# Reading a minibinder's interface with a purine nucleotide hydrolase

A proline stands out on a loop of the target, oxidized purine nucleoside triphosphate hydrolase from Actinomycetes, and an 87-residue minibinder gathers aromatic side chains around it. None of these binders has been made or tested; structures and outcomes alike are computed.

Target sequence: MLLRRGEDLLLGEKLTGFGAGRVVAPGGHVEPGESPLAAAVRETHEETGLAVHDATLCARLEFTFPARPAWDLRLEVFTSTTHTGALTPSSELAPWWCPVRDLPLDRMWDDDRYWLARVLDGERLQGRFVYAPDNETVQHADLQPLDPA

Starting binder: LSRSIRELEELLRRADEPLRKWFLALARNRVRRYEEGLDPRSLQEEIIRIADGFGSSSEPYRPAIARLKAVLEGMSDEEIVEFVRRQ

Co-folded model of the target and the binder:
Amino acid sequence: MLLRRGEDLLLGEKLTGFGAGRVVAPGGHVEPGESPLAAAVRETHEETGLAVHDATLCARLEFTFPARPAWDLRLEVFTSTTHTGALTPSSELAPWWCPVRDLPLDRMWDDDRYWLARVLDGERLQGRFVYAPDNETVQHADLQPLDPA
Amino acid sequence: LSRSIRELEELLRRADEPLRKWFLALARNRVRRYEEGLDPRSLQEEIIRIADGFGSSSEPYRPAIARLKAVLEGMSDEEIVEFVRRQ
């Protein structure tokens, strides 16, 4: 979930689990019977206490980790400018409102360098990323407009 | 037992459960990274940076974070490691 408040984006330090120690947007796995949109809203509420409204799909991303194929995943990314509630802490994420002009890309997953700023500028993207054997750097990136129809 | 460690333990005892669980998760995460040499700054500086980011973004929790920061500012990295190990 890419939740915006004016010039800020909601980000957090991942405290536990996959990607702990990186900066991420709120999110998580889709549960049985749940849409990707519903999962993004639920995970944001669980991790940050914020209730997100009017979210829309902005990206579909695929990740391949040849050195760790169990990490392969597909991600649907949603954006919103509307929320209610106040930030509350959770054991999964240390959230904060990060200025969009000062994104900590060096502490985020390497793929974010390729798509995040473009989506925040209003582009809708689909992409495929192949990680290098270190599982930290992108070896191959392919980005196209979402639903090129 | 360090006076600063007792002060931090007392402060967390008074905190609500979400804040207590959050801080313990943060501290454990950063102690692990510190012991592995993964962070460029001191353990104290990293925890304060992350806590300050949350506190400035959450008005309800800002006063509690300010108290946490004040206690942490008086602690060495070794005291923070010892605090985490006691939990």

Each design is built from, and compared with, the best design so far. All swaps are in the binder.

## A to L at position 25, P to Y at position 60

A25 rests against target L15 and S91, and P60 against target A86. Would these swaps hurt the binder's grip?

Yes, predicted binding is far weaker. No reliable pose emerges, perhaps because the larger side chains do not fit.

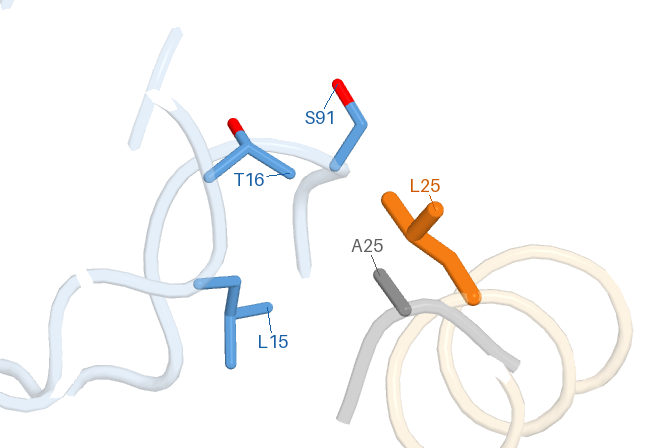
A to L at position 25 near target L15, T16 and S91, with the old side chain gray, the new orange and the target blue. Throughout, dashed lines are the polar contacts of just the one model drawn; the text goes by what most predictions agree on, which may be fewer bonds.

## L to V at position 19, L to M at position 26

L19 touches target P89, and L26 touches target L15. Do these swaps gain affinity?

No, predicted affinity falls sharply. M26 still meets L15, but V19 hardly reaches P89, and binder N29 loses its hydrogen bond to the L15 backbone. Looser packing may outweigh a new salt bridge from binder E46 to target R107.

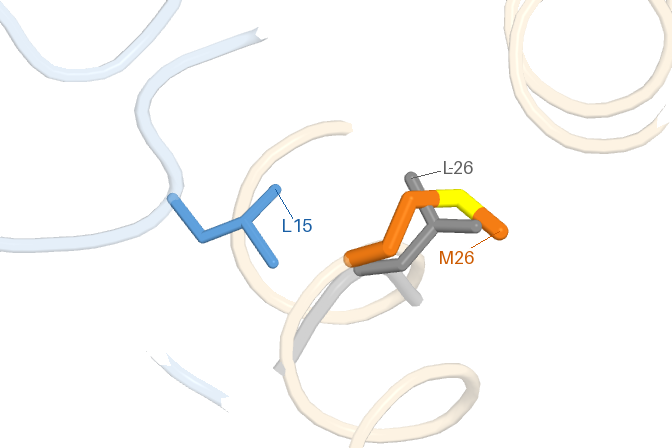
L to M at position 26 beside target L15.

## L to V at position 26, S to K at position 58

L26 contacts target L15, while S58 hydrogen-bonds to the backbone of target L87. Could this pair boost binding?

No, modelled binding drops steeply. The pose is uncertain; shortening the leucine or replacing the serine hydroxyl could be responsible.

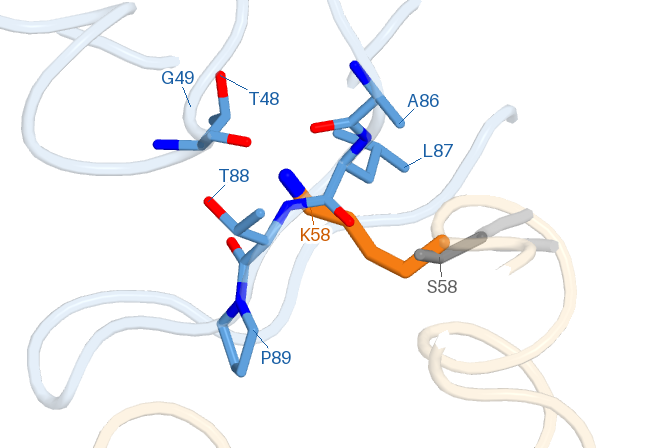
S to K at position 58, overlaid on the earlier pose near target L87, T88 and P89.

## A to Y at position 25, L to M at position 26

Both original residues lie against target L15, and A25 also meets target S91. Are the swaps harmful or helpful?

Very harmful, by prediction, so the starting design remains the best so far. No dependable pose forms. Tyrosine may crowd the site, although methionine could also contribute.

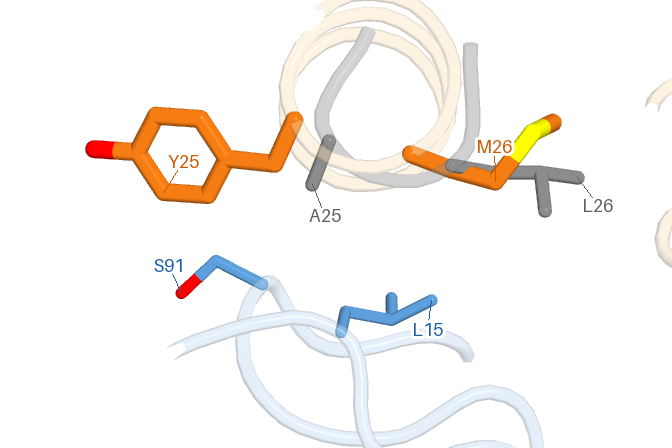
A to Y at position 25 and L to M at position 26 near target L15 and S91.

## W to F at position 22, G to R at position 53

W22 covers target P89, S90 and A94, while G53 only grazes target P95 and W96. Would this design weaken the grip?

No, predicted binding improves, and both swaps carry forward. F22 contacts target L15, P89 and A94, while R53 lies against W96 and forms a salt bridge with target E13. Either the smaller ring's fit or arginine's reach could explain the gain.

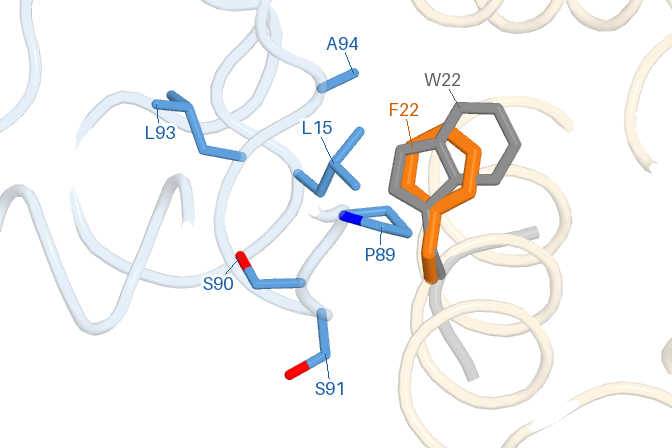
W to F at position 22 among target L15, P89, S90 and A94.

## R to I at position 53, S to E at position 58

R53 engages target E13 and W96, and S58 bonds to the backbone of target L87. Does affinity rise with these swaps?

No, computed affinity is much lower, with no trustworthy pose. Glutamate may be a poor substitute for a small hydrogen-bond donor, but its effect cannot be separated from isoleucine's.

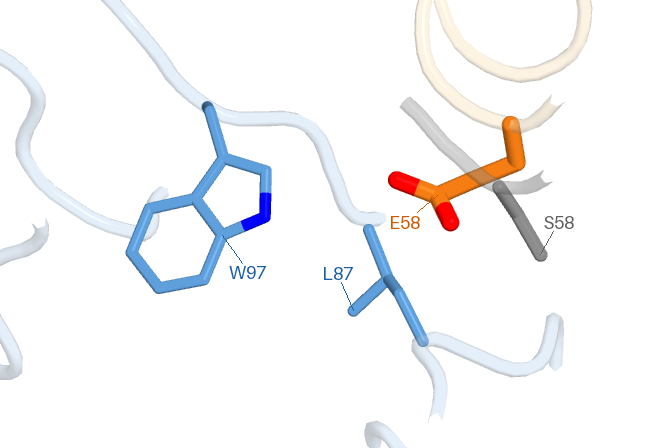
S to E at position 58 near target L87 and W97.

## R to K at positions 30 and 33

R30 forms a salt bridge with target E13, and both arginines sit near the positive target R107. Could lysines strengthen binding?

No, binding is expected to stay about level, and the swaps are not kept. K30 retains the bridge, which may explain the tie, while K33 just brushes target A20.

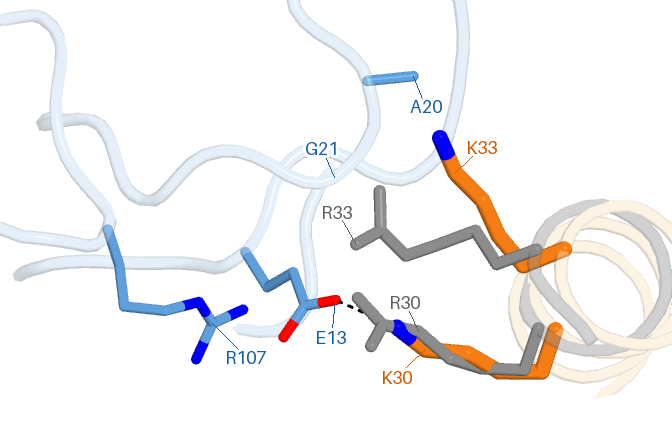
R to K at positions 30 and 33 near target E13, A20, G21 and R107.

## I to T at position 50, S to R at position 56

I50 leans on target E13, while S56 has no lasting target contact. Do these swaps harm or help the complex?

They help in the model, and both are kept. T50 only skims target E13 and A94, and R56 finds no steady partner. Binder R30 and R33 no longer sit near target R107, possibly easing repulsion, but the contacts give no clear explanation.

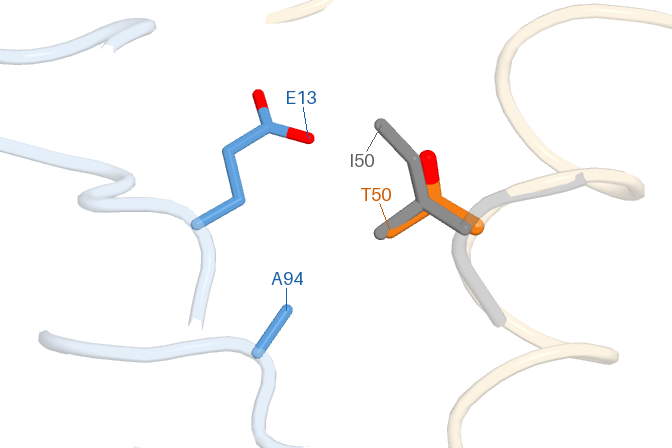
I to T at position 50 near target E13 and A94.

## N to L at position 29, R to K at position 30

N29 hydrogen-bonds to the backbone of target L15, and R30 pairs with target E13. Would replacing them loosen the binder's hold?

No, the predicted hold tightens, making this the best design so far. L29 nestles against target L15, A20 and G21. K30 keeps the salt bridge, though near target R107, and binder T50 gains a hydrogen bond to E13. Broader nonpolar packing plausibly repays the lost backbone bond.

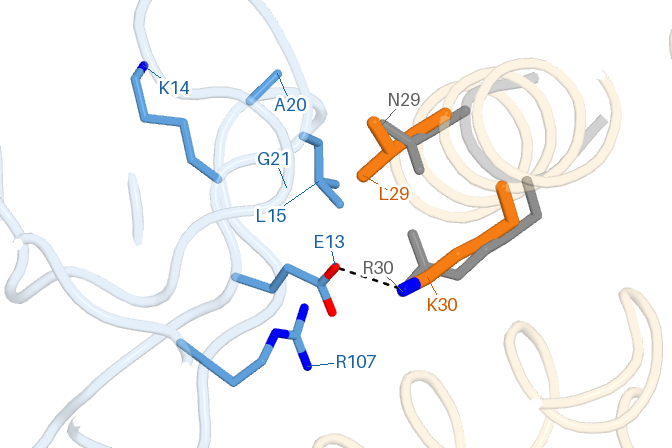
N to L at position 29 and R to K at position 30 near target E13, L15, A20 and G21.

## F to W at position 22, K to R at position 30

F22 touches target L15, P89, S90 and A94, and K30 bridges to target E13. Does restoring the starting residues add affinity?

No, it reduces predicted affinity. R30 keeps the bridge, but W22 misses L15, and binder T50 loses its bond to E13. Either loss may matter.

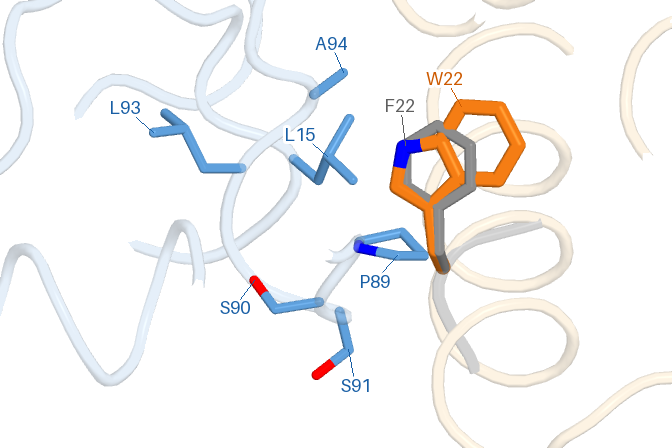
F to W at position 22 near target L15, P89, S90 and A94.

## F to W at position 22, K to Q at position 30

F22 spans target L15 and P89, while K30 offers target E13 a positive charge. Could this combination improve binding?

No, modelled binding is far weaker. W22 again misses L15, Q30 only hydrogen-bonds to E13, and binder R53 loses its E13 bridge. This design differs from the previous one only at position 30, so the steeper fall suggests positive charge matters there.

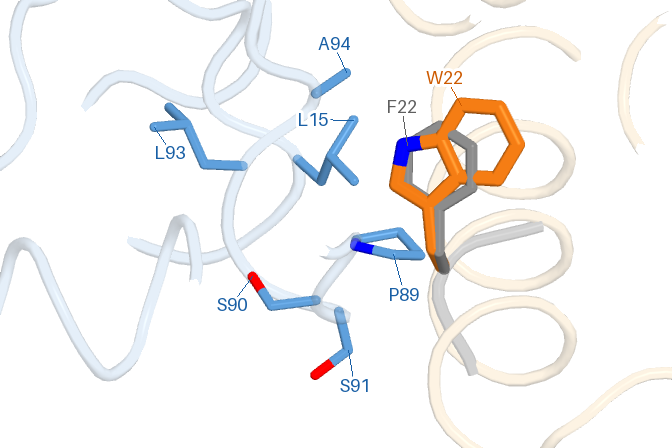
F to W at position 22 beside target L15, P89 and A94.

## K to R at position 21, L to R at position 29

K21 scarcely reaches target S91, while L29 covers target L15, A20 and G21. Are arginines harmful or helpful here?

Harmful, the prediction says. R21 remains peripheral. R29 keeps L15 and bonds to the A20 backbone but loses G21, while binder P18, L19 and A25 lose packing. The new bond may not repay those losses.

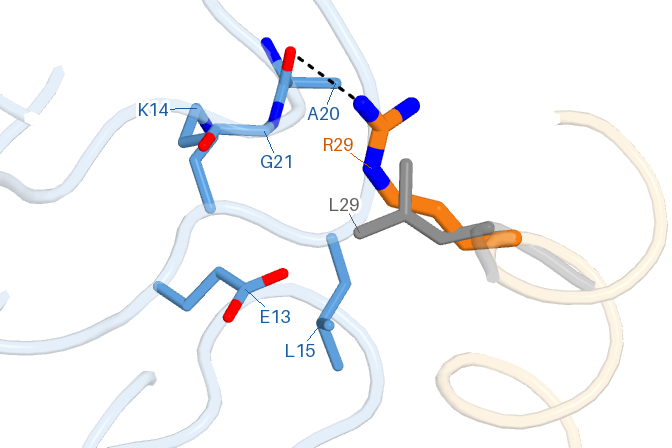
L to R at position 29 near target L15, A20 and G21.

## A to S at position 25, T to R at position 50

A25 sits against target L15 and S91, and T50 hydrogen-bonds to target E13. Would these swaps hurt the grip?

Yes, predicted binding weakens. S25 adds a bond to the S91 backbone, but R50 gives up E13 and approaches target R107, and binder R53 loses its salt bridge. Repulsion and disrupted E13 contacts are plausible causes.

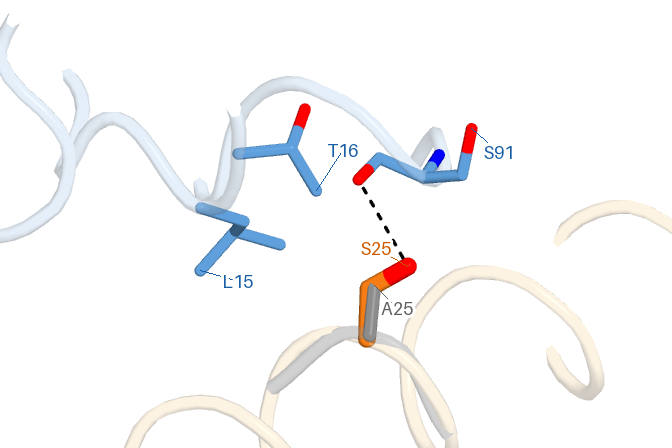
A to S at position 25 near target L15, T16 and S91.

## K to A at position 21, K to E at position 30

K21 grazes target S91, and K30 pairs with target E13 near target R107. Is this an affinity-gaining pair of swaps?

No, computed affinity declines. A21 stays marginal, while E30 faces the negative E13. Repulsion probably contributes, even though binder R33 now bridges to E13.

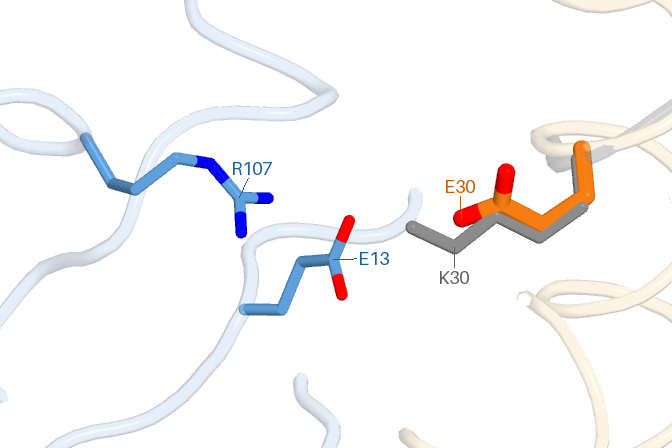
K to E at position 30 near target E13 and R107.

## A to G at position 25, S to M at position 58

A25 contacts target L15 and S91, and S58 bonds to the backbone of target L87. Could these swaps enhance binding?

No, predicted binding falls greatly, leaving no reliable pose. Glycine may destabilize the helix, and methionine lacks serine's hydroxyl; either could be costly.

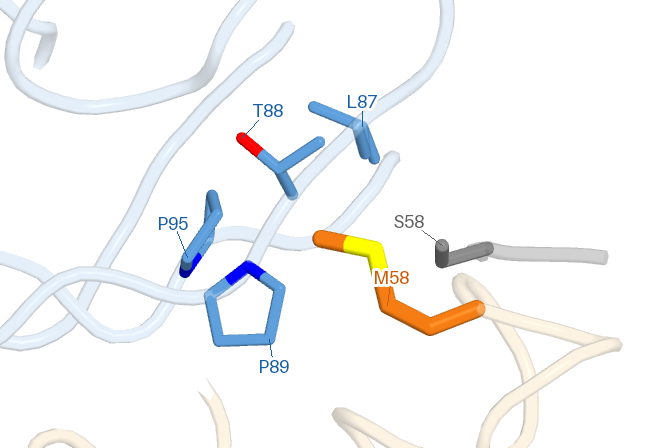
S to M at position 58 near target L87, T88, P89 and P95.

## P to I at position 18, R to L at position 53

P18 touches target P89, while R53 engages target E13 and W96. Is this design better or worse for the complex?

Neither; it is predicted to be roughly neutral and is not kept. I18 still meets P89, and L53 retains W96 without the salt bridge. That bridge may be dispensable, unless I18 compensates.

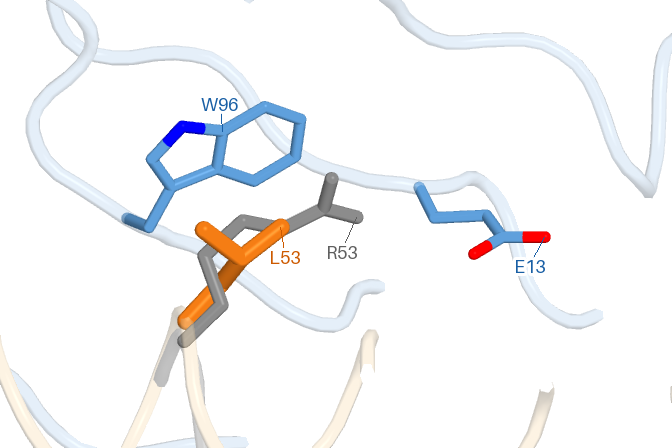
R to L at position 53 near target E13 and W96.

## What this target wants

The best design overall combines W to F at position 22, N to L at 29, R to K at 30, I to T at 50, G to R at 53 and S to R at 56. It is predicted to bind far better than the start, with a confidently modelled interface.

Final binder: LSRSIRELEELLRRADEPLRKFFLALARLKVRRYEEGLDPRSLQEEIIRTADRFGRSSEPYRPAIARLKAVLEGMSDEEIVEFVRRQ

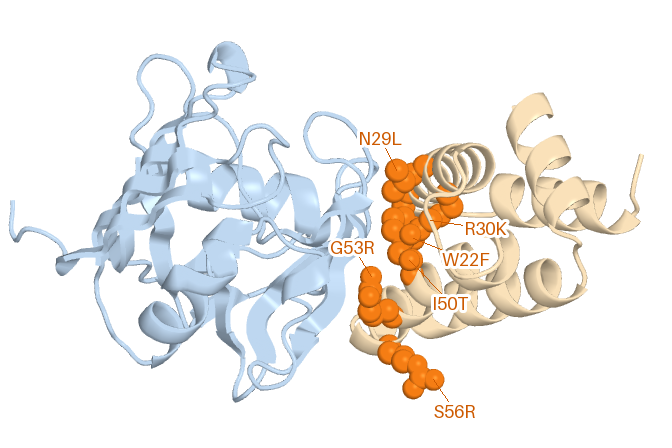
The final complex, with the target pale blue, the binder pale orange and side chains that differ from the start as orange spheres.

The predictions favor nonpolar cover for target L15 and P89. Binder F22 spans both, A25, L26 and L29 surround L15, and P18, L19, F54 and Y61 meet P89. Near target E13, they favor a positive side chain at binder position 30 and a small polar one at 50. Position 53 appears to accept arginine or leucine against target W96. Binder S57 and S58 supply hydrogen bonds to the backbones of target W97 and L87, respectively.

The predictions argue against bulk or glycine at 25, large replacements for S58, glutamine or glutamate at 30, and arginine at 29 or 50. Because the swaps come in pairs, most of these preferences remain inferences, and the roles of binder F54, S57 and Y61 rest on modelled contacts alone.